Biochemist: Which surface of the target, a DUF3303 domain-containing protein from Methylocystis, does this nanobody cover?

Target: MSIFVTCSSAYSPEEARQKIAQADDRYHDILKHFWISEVGEPLPHERERAAEYGVTANSGFLVQWNKEGGAEYIPAIPRIIYEVFGRDNVLVFDLDYELIPPS

Starting nanobody: QLQLQESGPGLVKPSETLSLTCTVSGGSVTGENYLWSWIRQPPGKGLEWIGHILGGIRAVYNPSLKNRVTISVDTSKNQFSLKLSSVTAADTAVYYCARYDLRRYETDSRGQGTLVTVSS

The predicted pose of the binder on its target:
Amino acid sequence: MSIFVTCSSAYSPEEARQKIAQADDRYHDILKHFWISEVGEPLPHERERAAEYGVTANSGFLVQWNKEGGAEYIPAIPRIIYEVFGRDNVLVFDLDYELIPPS
Amino acid sequence: QLQLQESGPGLVKPSETLSLTCTVSGGSVTGENYLWSWIRQPPGKGLEWIGHILGGIRAVYNPSLKNRVTISVDTSKNQFSLKLSSVTAADTAVYYCARYDLRRYETDSRGQGTLVTVSS
């Protein structure tokens, strides 16, 4: 079963890639158990969803568990994303597309 | 090459159920790295996401529609389907099916669309 979070970011795609690289560098022992998608443009409904929470989405990506150990780290993924991106600059959604709040 | 084709009645009476099927060729509707999506565009308006299904089992719906929408998969026919109940004139739109690639973070295929008119 695929387990992932969807991230909508206020950063440009290039800035989001830089933040992802920072996260991977800082938390490699955790993130090596995950596949991080390419960064792309948000879909219209993703932009609308982010605006409901006061974020103008300029990029998006997913973080997906790779099923090769490290399942205990799945709950840490939202915290890592909020820490590295800043809680005002990103939204993290679960598999049901429900917001996982910061903290 | 993956191809998606919408099919179903082009005219639906108010209060009835709109039913569409997307036939997938050149790829499998099963799998865990793709979302199979329905979107629509009412006349003169922007695209509206209806919902998607992951792995044939996990459906997620637009909250404004969720009480009326069902998305399902028929793996034996390599199809996924939309049912939208209790339609009104506001549901008149061009309906599209699409595949979203989770790892590329993009829609990589979309059908040509089919107009459904809700008319009394």

Structural biologist: It covers a patch of strands carrying F4, W35, L62 and Q64, along with neighbouring loops and a helix bearing H45 and E46. Numbering is sequential along each chain, with no antibody scheme. All structures and binding effects here are model predictions, so experiments could tell a different story.

Biochemist: The first round is R103H, in the nanobody's CDR3. How does it compare with the start, our incumbent?

Structural biologist: It is predicted to bind more weakly. Like arginine, histidine lies against target W35 and hydrogen bonds to Q64, while its backbone pairs with that of E38. It even adds a hydrogen bond to W35. Binder N33 loses its bond to Q64, but the contacts offer no clear explanation.

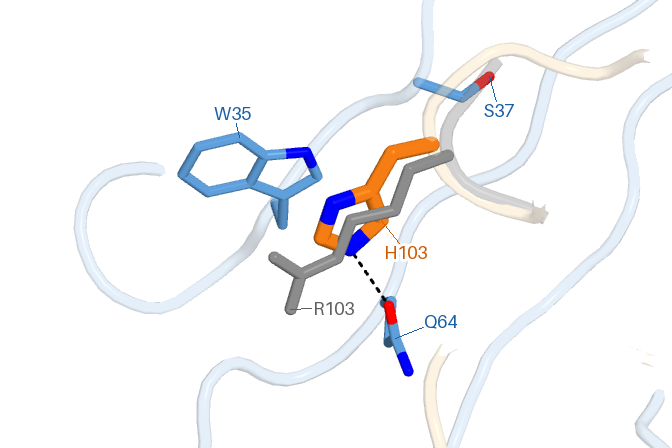
R103H, with the old side chain in gray, the new one in orange and target W35, S37 and Q64 in blue. Throughout, dashed lines are the polar contacts of just the one model drawn; the discussion ignores those that don't recur across predictions.

Biochemist: What about Y105L, in the same loop?

Structural biologist: That makes a far poorer predicted binder. The tyrosine rests against target G40, G60, F61 and L62 and hydrogen bonds to E46. With leucine, the nanobody cannot be placed reliably, perhaps because leucine lacks both the reach and the polar tip.

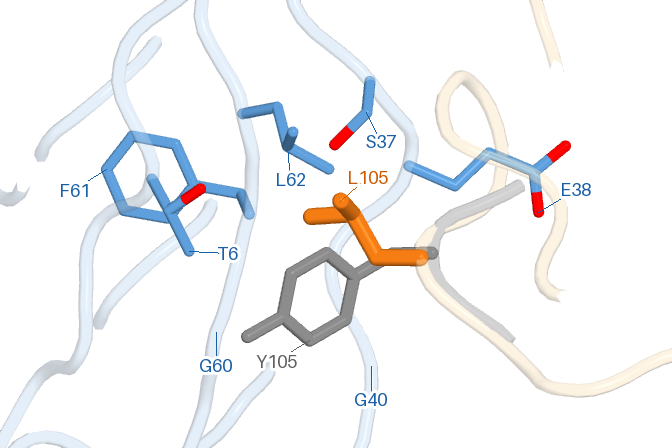
Y105L laid onto the incumbent's pose, near target G40, G60, F61 and L62.

Biochemist: And N33K, in CDR1?

Structural biologist: Predicted binding is about the same, so the incumbent stays. Asparagine hydrogen bonds to target Q64, whereas lysine finds no lasting partner, and the backbone of binder E32 loses its bond to target S2. Those bonds appear dispensable.

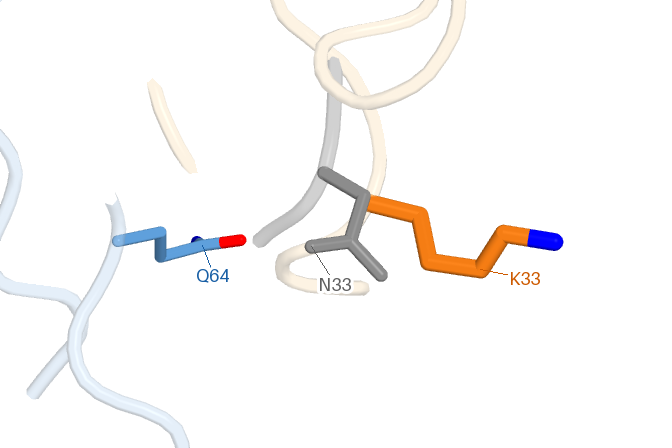
N33K beside target Q64.

Biochemist: How does L102F fare in CDR3?

Structural biologist: It is predicted to bind much more weakly. Phenylalanine keeps leucine's contacts with target F4 and L62 and also reaches Q64, while binder V60 picks up target Y97. However, binder E32 loses some of its hold on target S2. The rigid ring may be nudging the interface out of alignment.

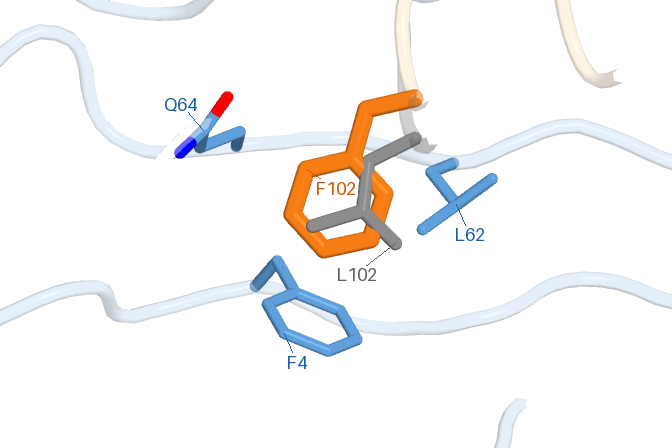
L102F with target F4, L62 and Q64.

Biochemist: What does V60A do in CDR2?

Structural biologist: It gives a poorer predicted binder. Alanine touches target D96 as valine does, but binder E32 loses its hydrogen bond to the target's S2 backbone, and binder N33 its bond to Q64. The smaller side chain probably fills its space less well.

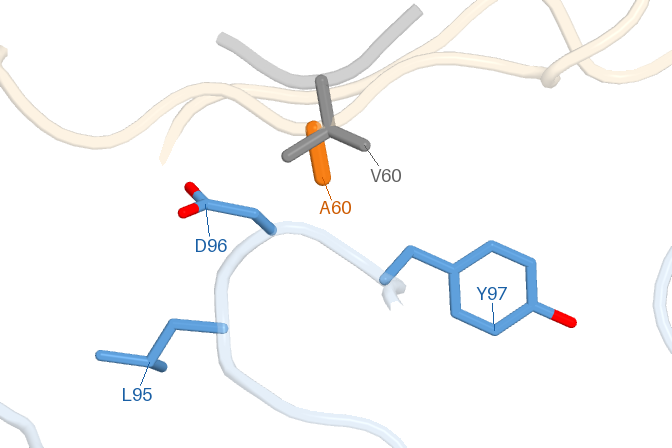
V60A beside target L95, D96 and Y97.

Biochemist: Back in CDR3, what happens with L102E?

Structural biologist: The variant is predicted to bind far more weakly, and its modelled placement is uncertain. Leucine sits against target F4 and L62, both hydrophobic. A carboxylate there would presumably have to shed water with little in return.

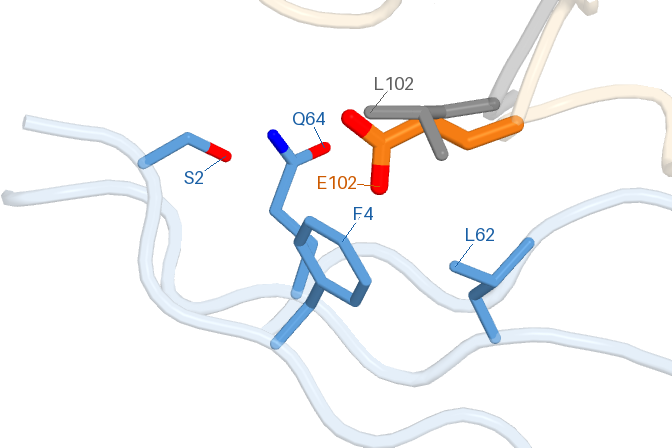
L102E overlaid on the incumbent's pose, with target F4, L62 and Q64.

Biochemist: What comes of V60M?

Structural biologist: A much poorer predicted binder. Valine fits against target D96, but methionine yields no trustworthy complex to inspect. Its longer chain may need more room than this target loop leaves.

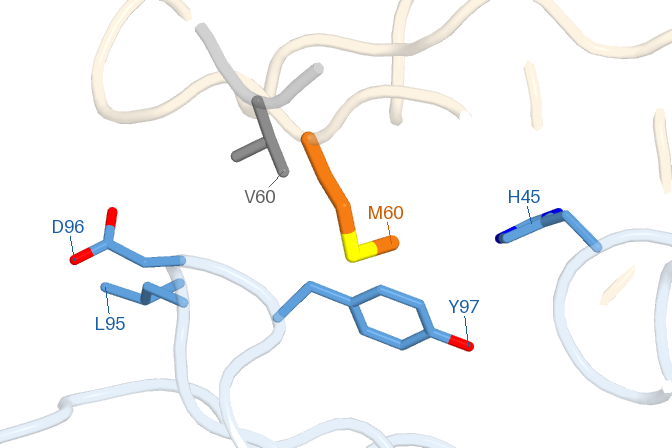
V60M near target H45, L95, D96 and Y97.

Biochemist: And V60Y at the same position?

Structural biologist: It too is predicted to bind far more weakly. Tyrosine trades the D96 contact for one with target Y97 and a hydrogen bond to the L95 backbone, and binder Y105 gains packing against target E46. Meanwhile, binder E32 lets go of target S2 altogether. I infer that bulk here shifts the nanobody at the expense of CDR1.

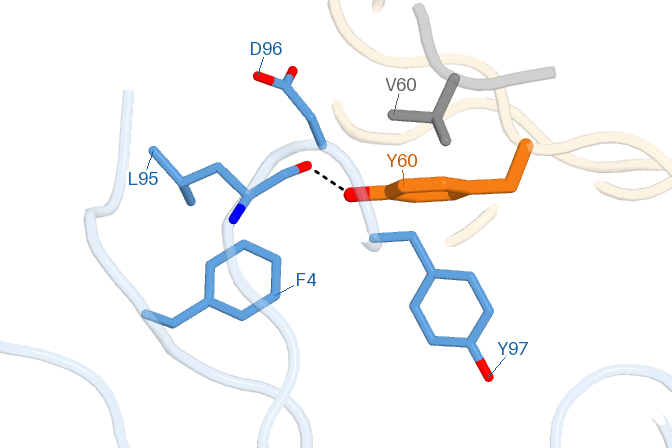
V60Y with target F4, L95, D96 and Y97.

Biochemist: This round combines L54I in CDR2 with Y105F. What is the result?

Structural biologist: The pair is a far poorer predicted binder, with no dependable binding geometry. In the incumbent, L54 touches target F4 and Y105 hydrogen bonds to target E46. Phenylalanine lacks the hydroxyl for that bond, and isoleucine branches closer to the backbone than leucine. Either change, or both, could be responsible.

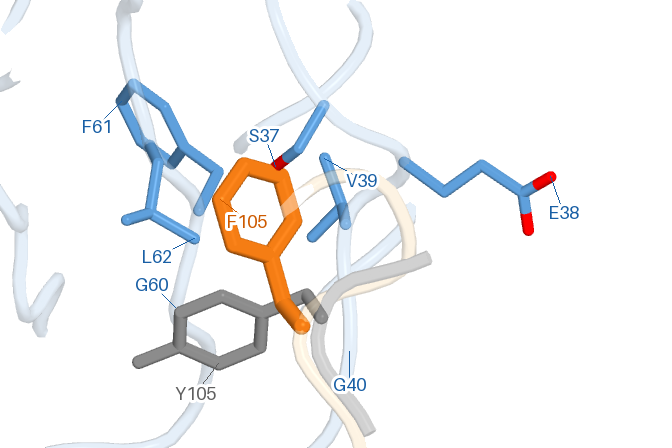
Y105F laid onto the incumbent's pose, beside target G40, G60, F61 and L62.

Biochemist: How about R103N?

Structural biologist: It is predicted to bind much more weakly, and no convincing complex emerges. Asparagine may be too short to replace arginine against target W35 and Q64, though that is conjecture. The starting nanobody is still the incumbent.

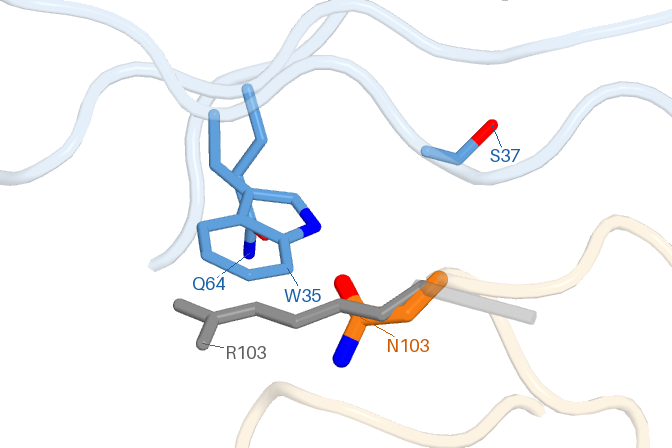
R103N superimposed on the incumbent's pose, with target W35, S37 and Q64.

Biochemist: What does T107Y do in CDR3?

Structural biologist: This variant is predicted to bind more tightly and becomes the incumbent. Threonine only grazes target L43, whereas tyrosine settles against it. The broad ring probably covers more of that hydrophobic side chain, which binder Y100 also contacts.

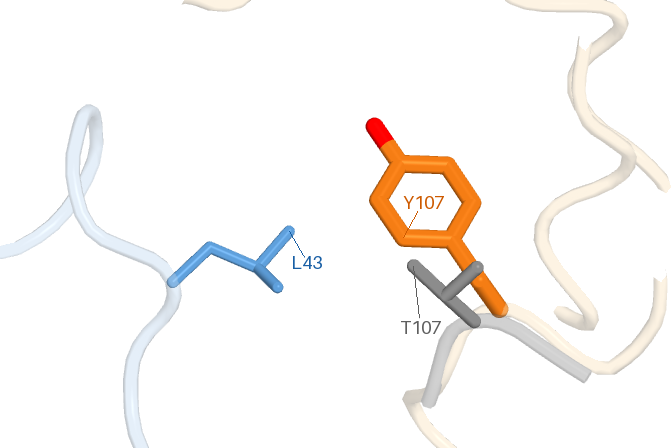
T107Y beside target L43.

Biochemist: On that background, what about R58H in CDR2 with Y105S?

Structural biologist: Together they make a far poorer predicted binder. Histidine stays against target L95 and bonds to its backbone, but arginine's salt bridge with D96 becomes a hydrogen bond. Serine bonds to target S37 and the E38 backbone, giving up tyrosine's contacts with G40, G60, F61, L62 and E46. CDR1 also loses hydrogen bonds to target M1 and Q64. The new polar contacts seem a poor exchange, although this round cannot divide the blame.

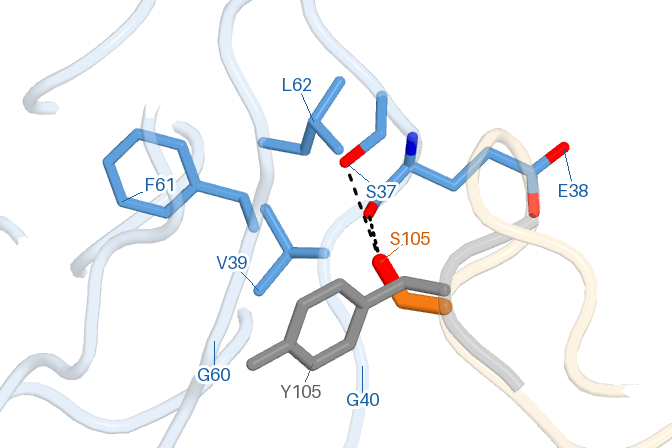
Y105S with target S37, E38, G40 and L62.

Biochemist: How do E32D in CDR1 and L102M in CDR3 fare together?

Structural biologist: They give a better predicted binder, and both are carried forward. Aspartate keeps glutamate's salt bridge with target K67. It drops a hydrogen bond to the M1 backbone, but nestles against S2 and bonds to Q64 through its own backbone. Methionine retains leucine's contacts with target F4 and L62. The shorter acid may seat CDR1 closer, and flexible methionine may adapt where phenylalanine cannot, but neither mutation can be credited alone.

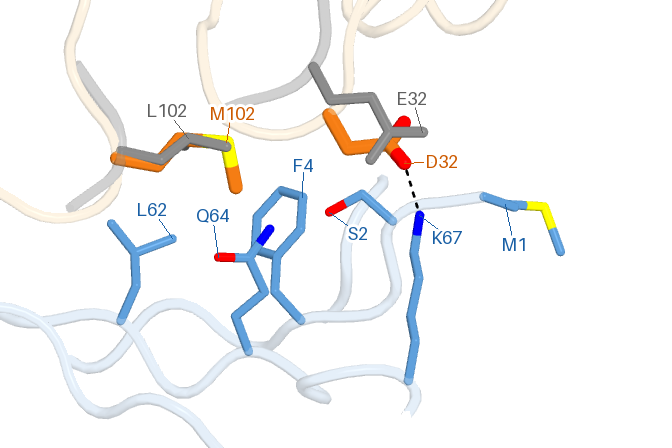
E32D and L102M with target M1, S2, F4, L62, Q64 and K67.

Biochemist: What happens with Y105G?

Structural biologist: It is predicted to bind far more weakly than the new incumbent. Glycine removes the whole side chain that spans target G40, G60, F61 and L62 and reaches E46, and the nanobody's position becomes uncertain.

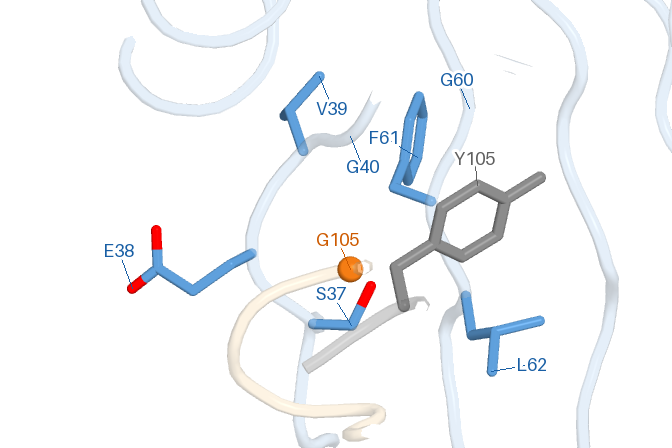
Y105G near target G40, G60, F61 and L62.

Biochemist: And Y105T?

Structural biologist: Again a much poorer predicted binder, without a reliable complex. Threonine has a hydroxyl, but presumably holds it too near the backbone to reach target E46, and it offers little surface to replace the ring.

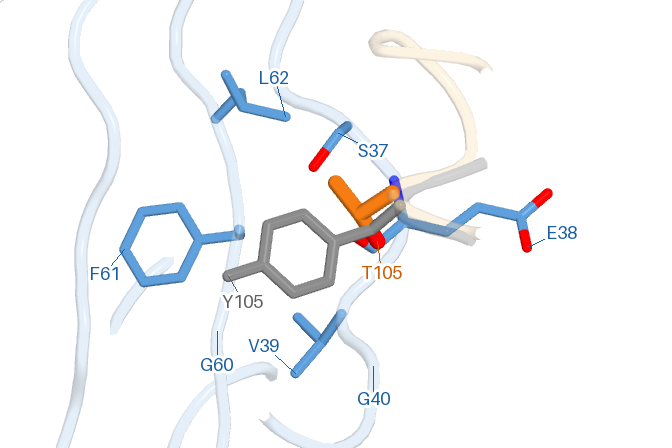
Y105T overlaid on the incumbent's pose, near target G40, G60, F61 and L62.

Biochemist: What about Y105S by itself?

Structural biologist: That is also predicted to bind far more weakly. This time no credible arrangement shows anything replacing tyrosine's contacts. Serine could therefore account for the earlier loss alongside R58H, although the background differs and the histidine's own effect remains unknown.

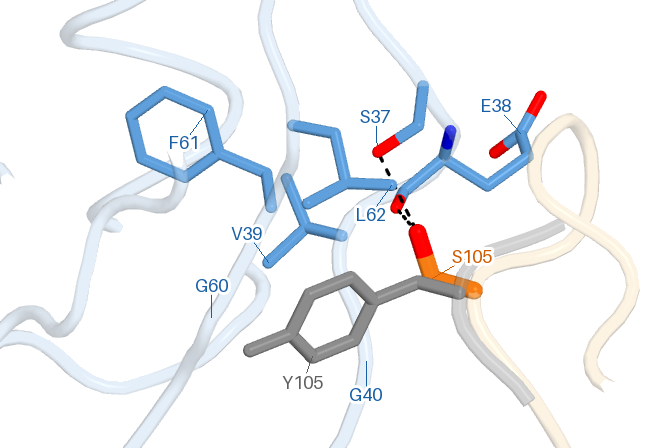
Y105S beside target S37, E38, G60 and F61.

Biochemist: How does L54Y fare in CDR2?

Structural biologist: It is predicted to bind more tightly and takes over as the incumbent. Leucine lies against target S2 and F4. Tyrosine keeps F4, reaches M1, and hydrogen bonds to Q64 and the S2 backbone. Binder D32 gains a bond to that backbone too, and binder I57 and R58 now touch target M1. A ring with a polar tip seems well suited to this mixture of hydrophobic and polar groups.

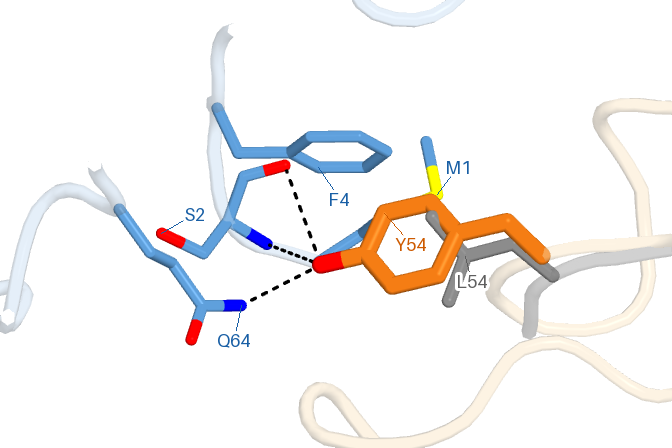
L54Y with target M1, S2, F4 and Q64.

Biochemist: What comes of pairing I57Y in CDR2 with R103S?

Structural biologist: A poorer predicted binder. Tyrosine loses isoleucine's contact with target M1 and finds no stable substitute. Serine preserves the backbone pairing with target E38 but forfeits arginine's contact with W35. Binder D32 also loses contacts with target M1 and S2, while binder N33 regains its bond to Q64. Lost packing at either mutated position could explain the decline.

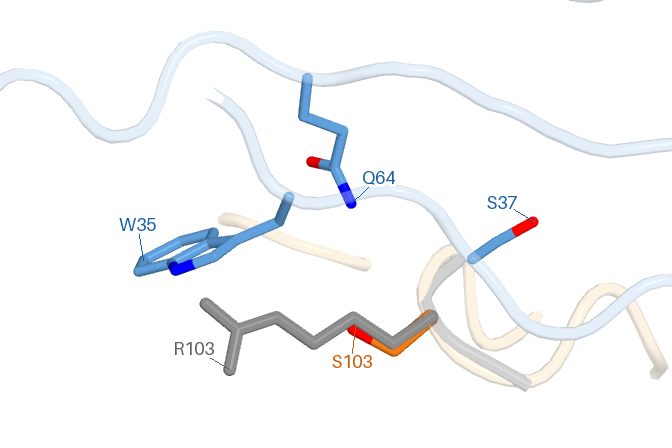
R103S near target W35, S37 and Q64.

Biochemist: And R104N with Y105R, both in CDR3?

Structural biologist: The combination is predicted to bind more weakly. Binder position 104 only brushes target E38, before and after. Arginine at 105 keeps tyrosine's contacts with target G60, F61 and L62, swaps G40 for S37, bonds to the E41 and G60 backbones, and forms a salt bridge with E46. However, binder Y107 comes away from target L43. That loss, or the cost of burying a charge, may outweigh the new bonds, and R104N may contribute too.

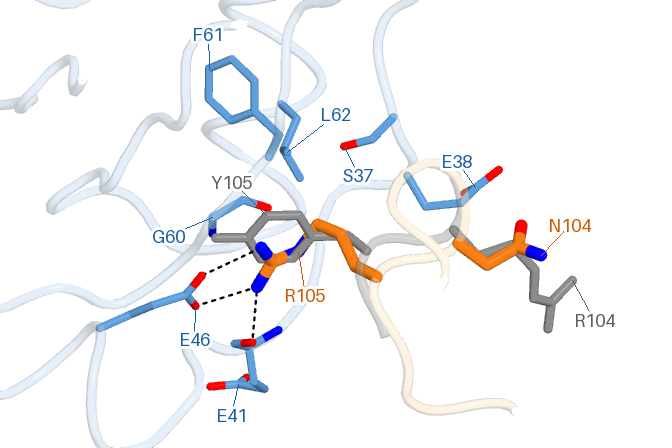
Y105R and R104N with target S37, E38, E41, E46, G60, F61 and L62.

Biochemist: Which design comes out best overall?

Structural biologist: The one carrying E32D, L54Y, L102M and T107Y. It is predicted to bind far more tightly than the start, and its interface is modelled with confidence.

Its sequence: QLQLQESGPGLVKPSETLSLTCTVSGGSVTGDNYLWSWIRQPPGKGLEWIGHIYGGIRAVYNPSLKNRVTISVDTSKNQFSLKLSSVTAADTAVYYCARYDMRRYEYDSRGQGTLVTVSS

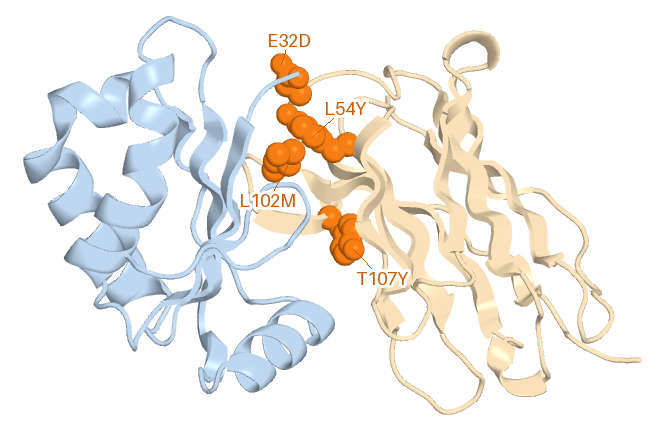
The whole final complex, with the target in pale blue, the binder in pale orange and side chains that differ from the start as orange spheres.

Biochemist: So what does this target want from a binder?

Structural biologist: In CDR3, the predictions favor tyrosine at 105, lying across target G40, G60, F61 and L62 and bonding to E46. They also favor methionine or leucine at 102 against target F4 and L62, arginine at 103 along W35, and tyrosine at 107 joining binder Y100 on target L43.

In CDR2, they favor tyrosine at 54, for both packing and hydrogen bonds near the target's N terminus, and compact valine at 60. The best design also keeps I57 against target M1 and framework W49 against target H45. Its salt bridges run from an acid at binder position 32 to target K67, and from binder R58 to target D96.

The predictions argue against replacing binder Y105, especially with something small, and against phenylalanine or glutamate at 102, shorter residues at 103, and shrinking or enlarging valine at 60. They also suggest judging each added contact by what the rest of the interface gives up for it.